Designing a minibinder against a HicB family antitoxin

The binder covered a surface made of an exposed strand, a neighbouring helix and flanking loops, with hydrophobic side chains lying beside a run of acidic ones. This surface belonged to a type II toxin-antitoxin system HicB family antitoxin from a Chloroflexota bacterium.

Target sequence: MQRYSVLLTSDDGMYMVTVPVLPGITTLGATVEEALANAREAISLHVQCLAEDGEEIPLEDEPPQLVTVTVELPAARTQSA

Starting binder, 65 residues: SNPPFIEPYDPGGRYFLFFRRTEDGELTASVFDAETEEETDVSVAEAREVLKAFIREWREAEAAQ

Predicted structure:
């Protein structure tokens, strides 16, 4: 079994999952559980295709870190994302 | 029904490969053309070949940079 970190976001009542070390994968779900289940299936399909073509499978030795930086904003309107 | 998961079909982001599960649990696939907004069903076997082609194109684009 191999672990892959995922980024979970929400928008307009849906949950979206992306996979940092496997770009191109985007999965959706009405619940977090559904979006994660779709992500597992998508990762499996992506990895199978790499293996069938004899390509190296990206592995995640350590989880990526989520960090913040502080910036000054110009004098302009701001809006929550 | 289950929402799709997506793989861009080409590096330009025009074509998307969607996989979904039916109510019976069967895996289905389609290709979405973002410019025309048309979605075309394809077999899972064809979808897997499309995904392999996408991965090759992505790697070729990275090598050209």
């Amino acid at each position: 079994m191999q672990r892959y970190s995922v980024l979970l976001t929400s928008d307009d009542g849906m949950y979206m999952v992306t996979v940092p070390v496997l770009p191109g994968i985007t999965t959706l779900g009405a619940t977090v559980e559904e979006a994660l289940a779709n992500a597992r299936e998508a990762i499996s399909l992506h990895v199978q295709c790499l293996a069938e073509d004899g390509e190296e499978i990206p592995l995640e030795d350590e989880p990526p870190q989520l960090v913040t930086v502080t910036v000054e904003l110009p004098a302009a309107r701001t809006q929550s994302a | 029904s289950n929402p799709p998961f997506i793989e861009p079909y080409d590096p330009g982001g025009r074509y998307f490969l969607f996989f979904r599960r039916t109510e019976d649990g069967e895996l289905t696939a389609s290709v979405f053309d973002a410019e025309t907004e048309e979605e075309t069903d394809v077999s899972v076997a064809e979808a897997r070949e499309v995904l392999k082609a996408f991965i090759r194109e992505w790697r070729e684009a990275e090598a050209a940079q």

All structures and binding effects were predictions from scoring modelled interfaces, and none was measured.

Initially, the binder's second strand placed Phe19 against target Leu45 and Arg21 against target Glu41. Its helix packed Leu51 and Ile55 onto the target helix, while its Arg48, Lys52, Arg56 and Arg59 formed salt bridges with the acidic run. Each candidate carried swaps in the binder and was compared with the baseline, the best design up to that point.

1. Swapping lysine 52 to tyrosine gave a candidate predicted to bind far more weakly. The lysine, in the binder's helix, had lain against target Cys49, Glu52 and Asp53, forming a salt bridge with Glu52. No reliable pose emerged with tyrosine, but a bulky, uncharged ring plausibly suited this acidic patch poorly.

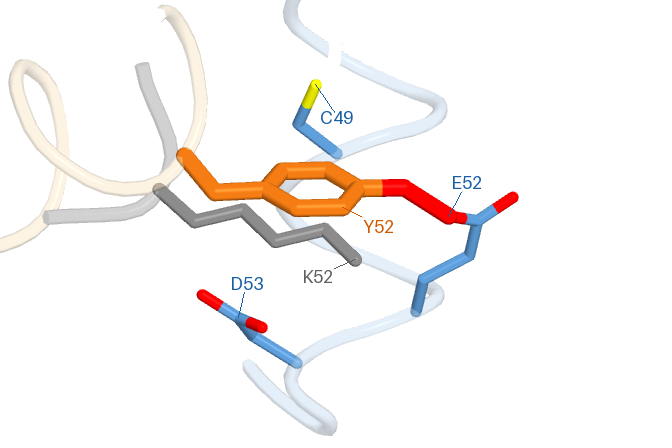
Lysine 52 to tyrosine, with the old side chain gray, the new one orange, and target Cys49, Glu52 and Asp53 blue. Only one of the repeated predictions is pictured each time, with dashes for its possible hydrogen bonds; the text follows the consensus of the predictions, so the two can differ.

2. Phenylalanine 5 to arginine, isoleucine 6 to valine and phenylalanine 19 to methionine together were predicted to weaken binding greatly. Binder Phe5 and Ile6, on the first strand, had only grazed the target around Thr26, while Phe19 had rested on target Leu45. The candidate could not be placed with confidence, and no single swap could be blamed.

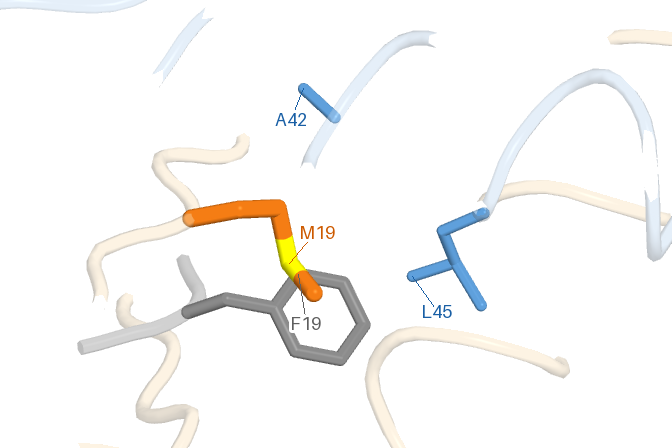
Phenylalanine 19 to methionine, beside target Ala42 and Leu45.

3. With phenylalanine 5 to tyrosine and proline 8 to valine, the binder was predicted to bind far more tightly, and this became the baseline. Where phenylalanine had made glancing contact, Tyr5 packed against target Asn38 and Glu41, hydrogen-bonded to Glu41 and paired its backbone with target Leu28. Val8, like the proline, only brushed target Gly24. Elsewhere, binder Lys52 gained a salt bridge to target Asp53, and binder Trp58 settled onto Gly24. The added hydroxyl may have helped, as may removing proline from a strand, but their effects were not separated.

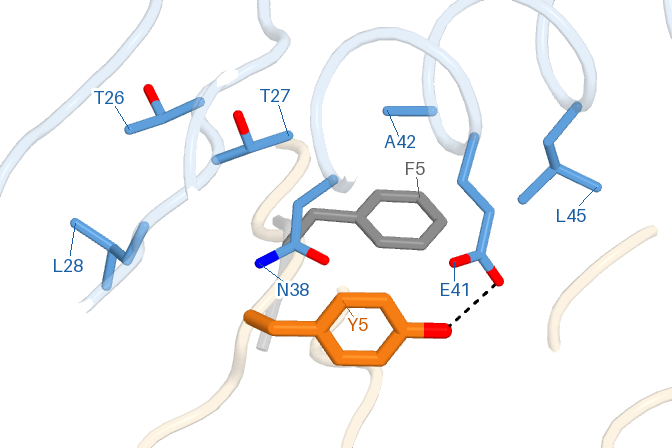
Phenylalanine 5 to tyrosine, among target residues including Leu28, Asn38 and Glu41.

4. Changing lysine 52 to arginine left predicted binding about the same, so lysine stayed. Arginine kept the packing on target Cys49 and the salt bridges to target Glu52 and Asp53. Either long, positive side chain apparently served here.

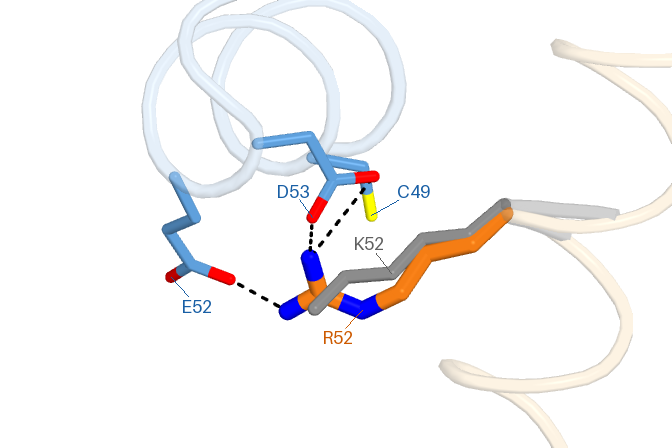
Lysine 52 to arginine, facing target Cys49, Glu52 and Asp53.

5. The candidate with tryptophan 58 to valine was predicted to bind much more weakly. From the binder's helix, the broad ring had covered target loop residues Pro23 and Gly24, whereas valine made no lasting contact. Binder Arg48 gained a hydrogen bond to target Gln48, but binder Tyr5 lost its backbone bond to target Leu28 and binder Ile6 came off target Glu41. Valine was probably too short to reach the loop, and the strand seemed to loosen as a result.

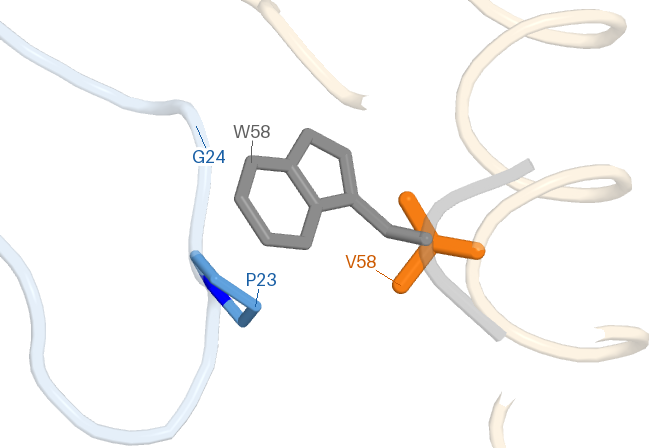
Tryptophan 58 to valine, next to target Pro23 and Gly24.

6. Phenylalanine 19 to tyrosine, lysine 52 to leucine and arginine 59 to alanine yielded a binder predicted to bind more weakly. Tyr19 still met target Leu45, and Leu52 retained packing on target Cys49 and Asp53 but could form no salt bridges. Ala59 gave up the arginine's salt bridge to target Glu55 and its hydrogen bond to the backbone of target Glu56. Lost charge pairing was a likely cause, though no swap was isolated.

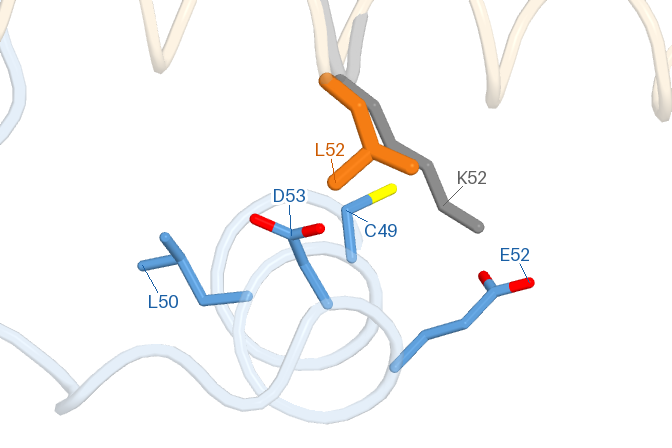
Lysine 52 to leucine, near target Cys49, Leu50, Glu52 and Asp53.

7. When tryptophan 58 to histidine was paired with glutamate 62 to glutamine, predicted binding weakened sharply. His58 still lay on target Pro23 and Gly24, and binder position 62 only skimmed Pro23 either way. The contacts did not explain the loss, although histidine's smaller, more polar ring may have covered the loop less well.

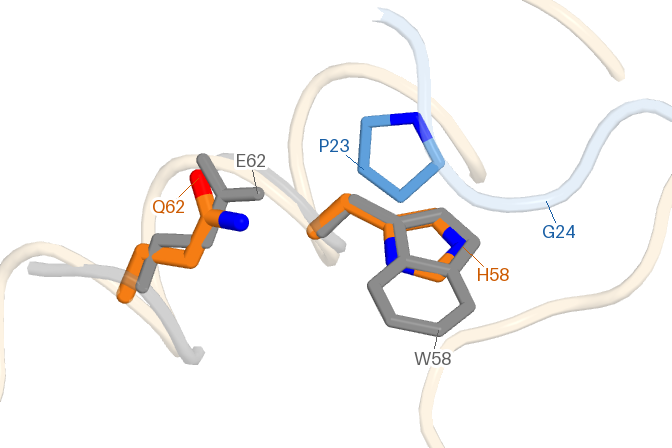
Tryptophan 58 to histidine and glutamate 62 to glutamine, by target Pro23 and Gly24.

8. With lysine 52 to glutamate, the candidate was predicted to bind more weakly. Packing on target Cys49 and Asp53 survived, but the salt bridges gave way to a negative charge close to target Glu52 and Asp53, which probably repelled it. Charge was evidently not everything, since the neutral tyrosine had cost more on the earlier baseline.

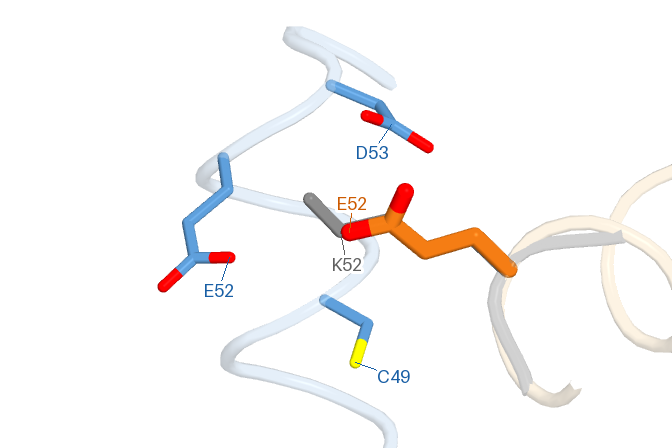
Lysine 52 to glutamate, opposite target Cys49, Glu52 and Asp53.

9. Tyrosine 9 to leucine, phenylalanine 19 to arginine and lysine 52 to leucine produced a candidate predicted to bind far more weakly. Binder Tyr9 had packed on target Gly24 and bonded to its backbone, Phe19 had covered target Leu45, and Lys52 had paired with the acidic run. Without a dependable pose, the cause stayed uncertain. Placing a charge by Leu45 while removing one from the acidic patch may have mismatched both sites.

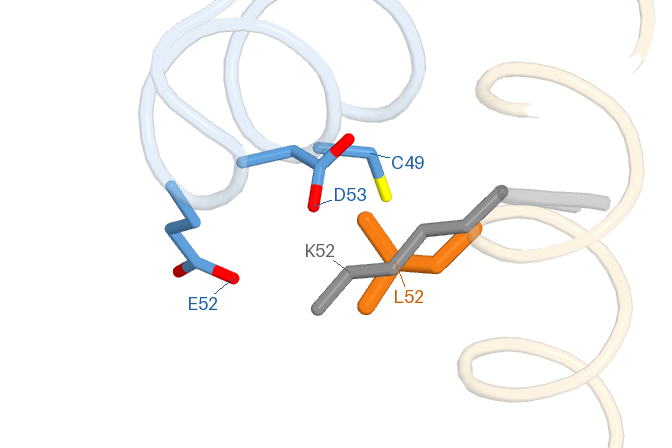
Lysine 52 to leucine, alongside target Cys49, Glu52 and Asp53.

10. After the swap of leucine 51 to glutamine, the binder was predicted to bind more tightly and became the baseline. In the binder's helix, leucine had packed on target Leu45 and Cys49, while glutamine kept only the Cys49 contact. Nothing in the contacts accounted for the gain.

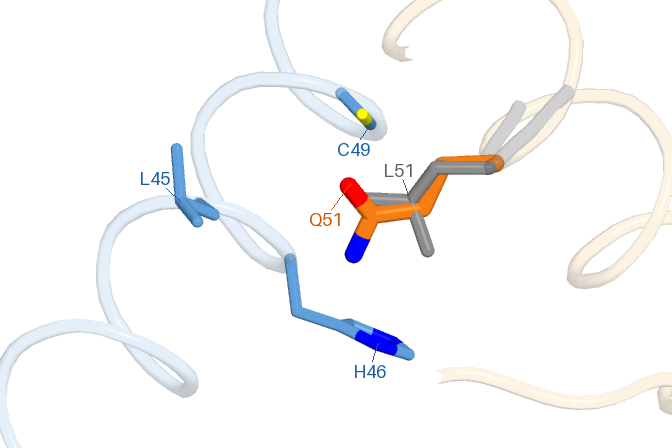
Leucine 51 to glutamine, near target Leu45, His46 and Cys49.

11. Isoleucine 55 to methionine with arginine 56 to glutamine was predicted to make binding much weaker. Met55 stayed on target His46, as isoleucine had. Gln56 lost the arginine's salt bridge to target Asp53 and merely grazed target Glu55, and binder Lys52 lost its packing and salt bridge with target Glu52. Disrupted charge pairing offered one explanation, but the methionine could also have contributed.

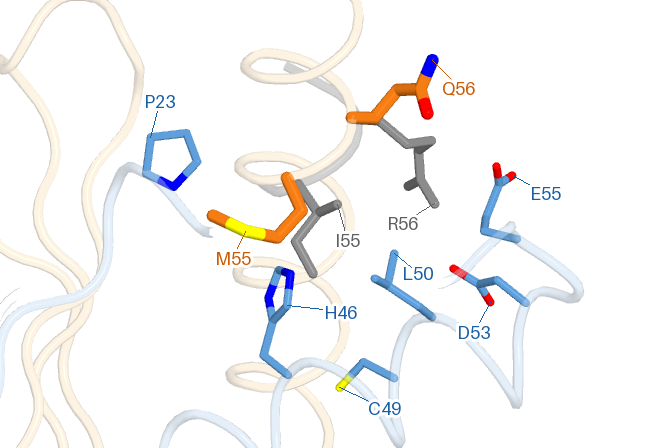
Isoleucine 55 to methionine and arginine 56 to glutamine, with target residues including His46, Asp53 and Glu55.

12. Tyrosine 5 to leucine and tyrosine 9 to methionine made little difference to predicted binding, and the baseline stood. Leu5 shed the side-chain contacts with target Asn38 and Glu41, and Met9 stopped packing on target Gly24, while binder Gln51 picked up target Leu45. The backbone bonds to target Leu28 and Gly24 remained, suggesting that strand pairing mattered more than the tyrosine rings.

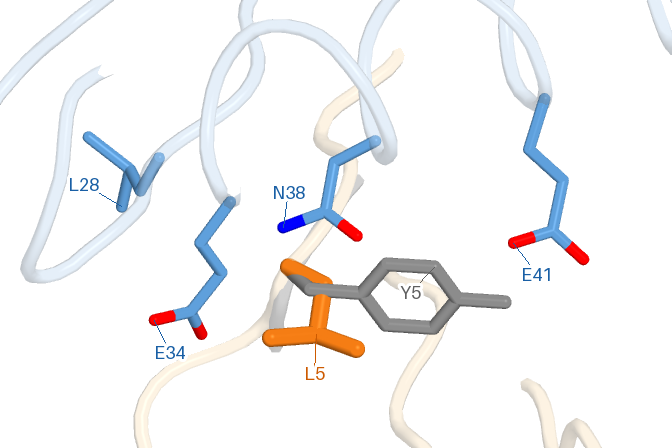
Tyrosine 5 to leucine, amid target Leu28, Glu34, Asn38 and Glu41.

13. Combining phenylalanine 19 to tryptophan and arginine 56 to asparagine gave a candidate predicted to bind more weakly. The larger ring still sat on target Leu45, but the short, neutral Asn56 had no steady partner in place of target Asp53. As with glutamine at this position, the missing salt bridge was a plausible but unisolated cause.

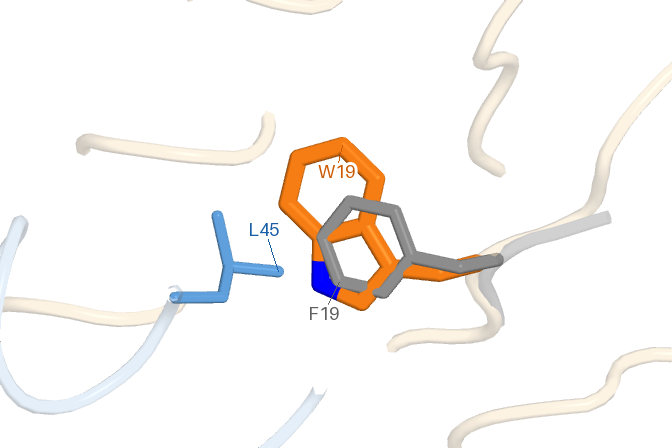
Phenylalanine 19 to tryptophan, against target Leu45.

14. The candidate bearing tyrosine 5 to glutamine, glutamate 7 to isoleucine and tyrosine 9 to glutamate was predicted to bind more tightly, and was carried forward. All three positions kept their backbone bonds to the target. Gln5 retained target Asn38 but released Glu41, and Glu9 packed on target Gly24 as tyrosine had. Ile7 added packing on target Thr26 and Leu28. A branched hydrophobic residue suits a strand and may have supplied the gain, though it was not tested alone.

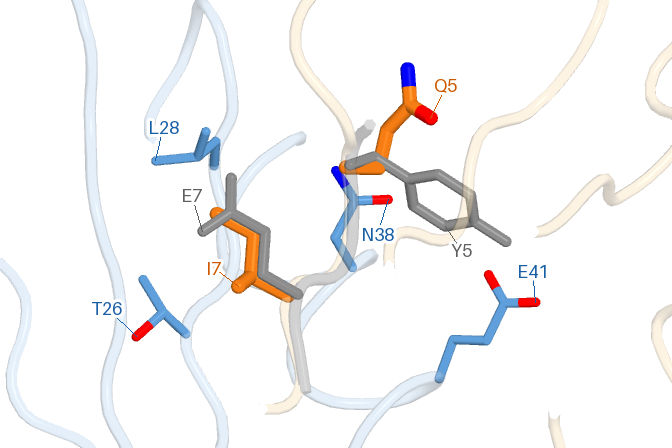
Tyrosine 5 to glutamine and glutamate 7 to isoleucine, with target Thr26, Leu28, Asn38 and Glu41.

15. With glutamine 51 to methionine and tryptophan 58 to methionine, the binder was predicted to bind more weakly. Met51 extended the packing from target Cys49 to Leu45 and His46, while Met58 kept target Pro23 but lost Gly24. Poorer loop coverage may have been responsible, though extra packing at binder position 51 had not helped with leucine either.

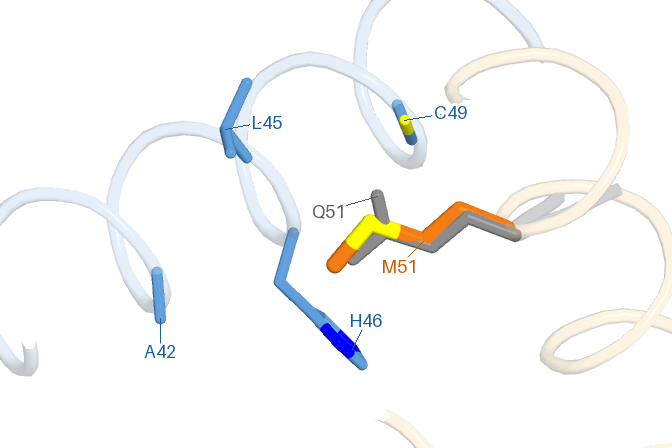
Glutamine 51 to methionine, beside target Ala42, Leu45, His46 and Cys49.

16. Glutamine 5 to isoleucine, isoleucine 6 to alanine and tryptophan 58 to arginine were together predicted to weaken binding severely. Ile5 preserved the glutamine's contacts. Binder Ile6 had nestled against target Thr27, Glu41 and Ala42, whereas alanine made only faint contact, and binder Ile7 slipped off target Thr26. Arg58 touched target Pro23 but not Gly24. Reduced packing at either the strand or the loop could have caused the decline.

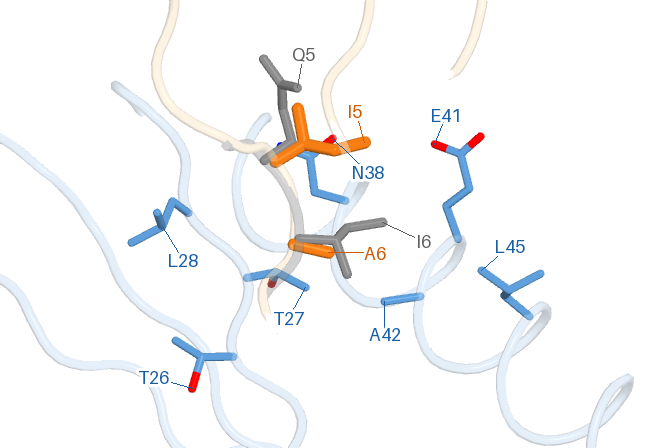
Glutamine 5 to isoleucine and isoleucine 6 to alanine, among target residues including Thr27, Leu28, Asn38 and Ala42.

The best design overall was candidate 14, which had a confidently modelled interface and was predicted to bind far more tightly than the start. It carried Gln5, Ile7, Val8, Glu9 and Gln51 as its changes.

Final binder: SNPPQIIVEDPGGRYFLFFRRTEDGELTASVFDAETEEETDVSVAEAREVQKAFIREWREAEAAQ

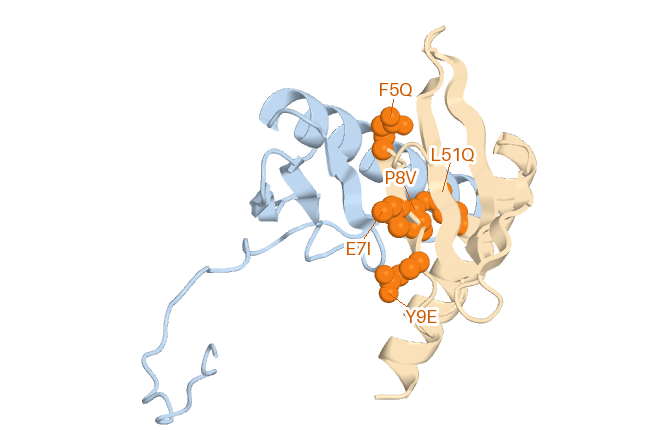
The final complex, with the target pale blue, the binder pale orange and side chains differing from the start as orange spheres.

The predictions favored a binder strand whose positions 5, 7 and 9 paired backbones with target Leu28, Thr26 and Gly24. Positions 5 and 9 accepted varied side chains, while isoleucines at 6 and 7 provided hydrophobic packing. The best design also kept Phe19 on target Leu45, Arg21 on target Glu41 and Ile55 on target His46 and Leu50, although these were never tested singly.

Along the binder's helix, the predictions favored glutamine over leucine at 51, lysine or arginine at 52, and tryptophan at 58 over target Pro23 and Gly24. Binder arginines at 48, 56 and 59 complemented target Glu52, Asp53 and Glu55. The clearest things to avoid were tyrosine or glutamate at binder position 52 and valine at 58. Every other replacement of Trp58, and every removal of a positive charge from the helix, also came in a candidate predicted to bind more weakly.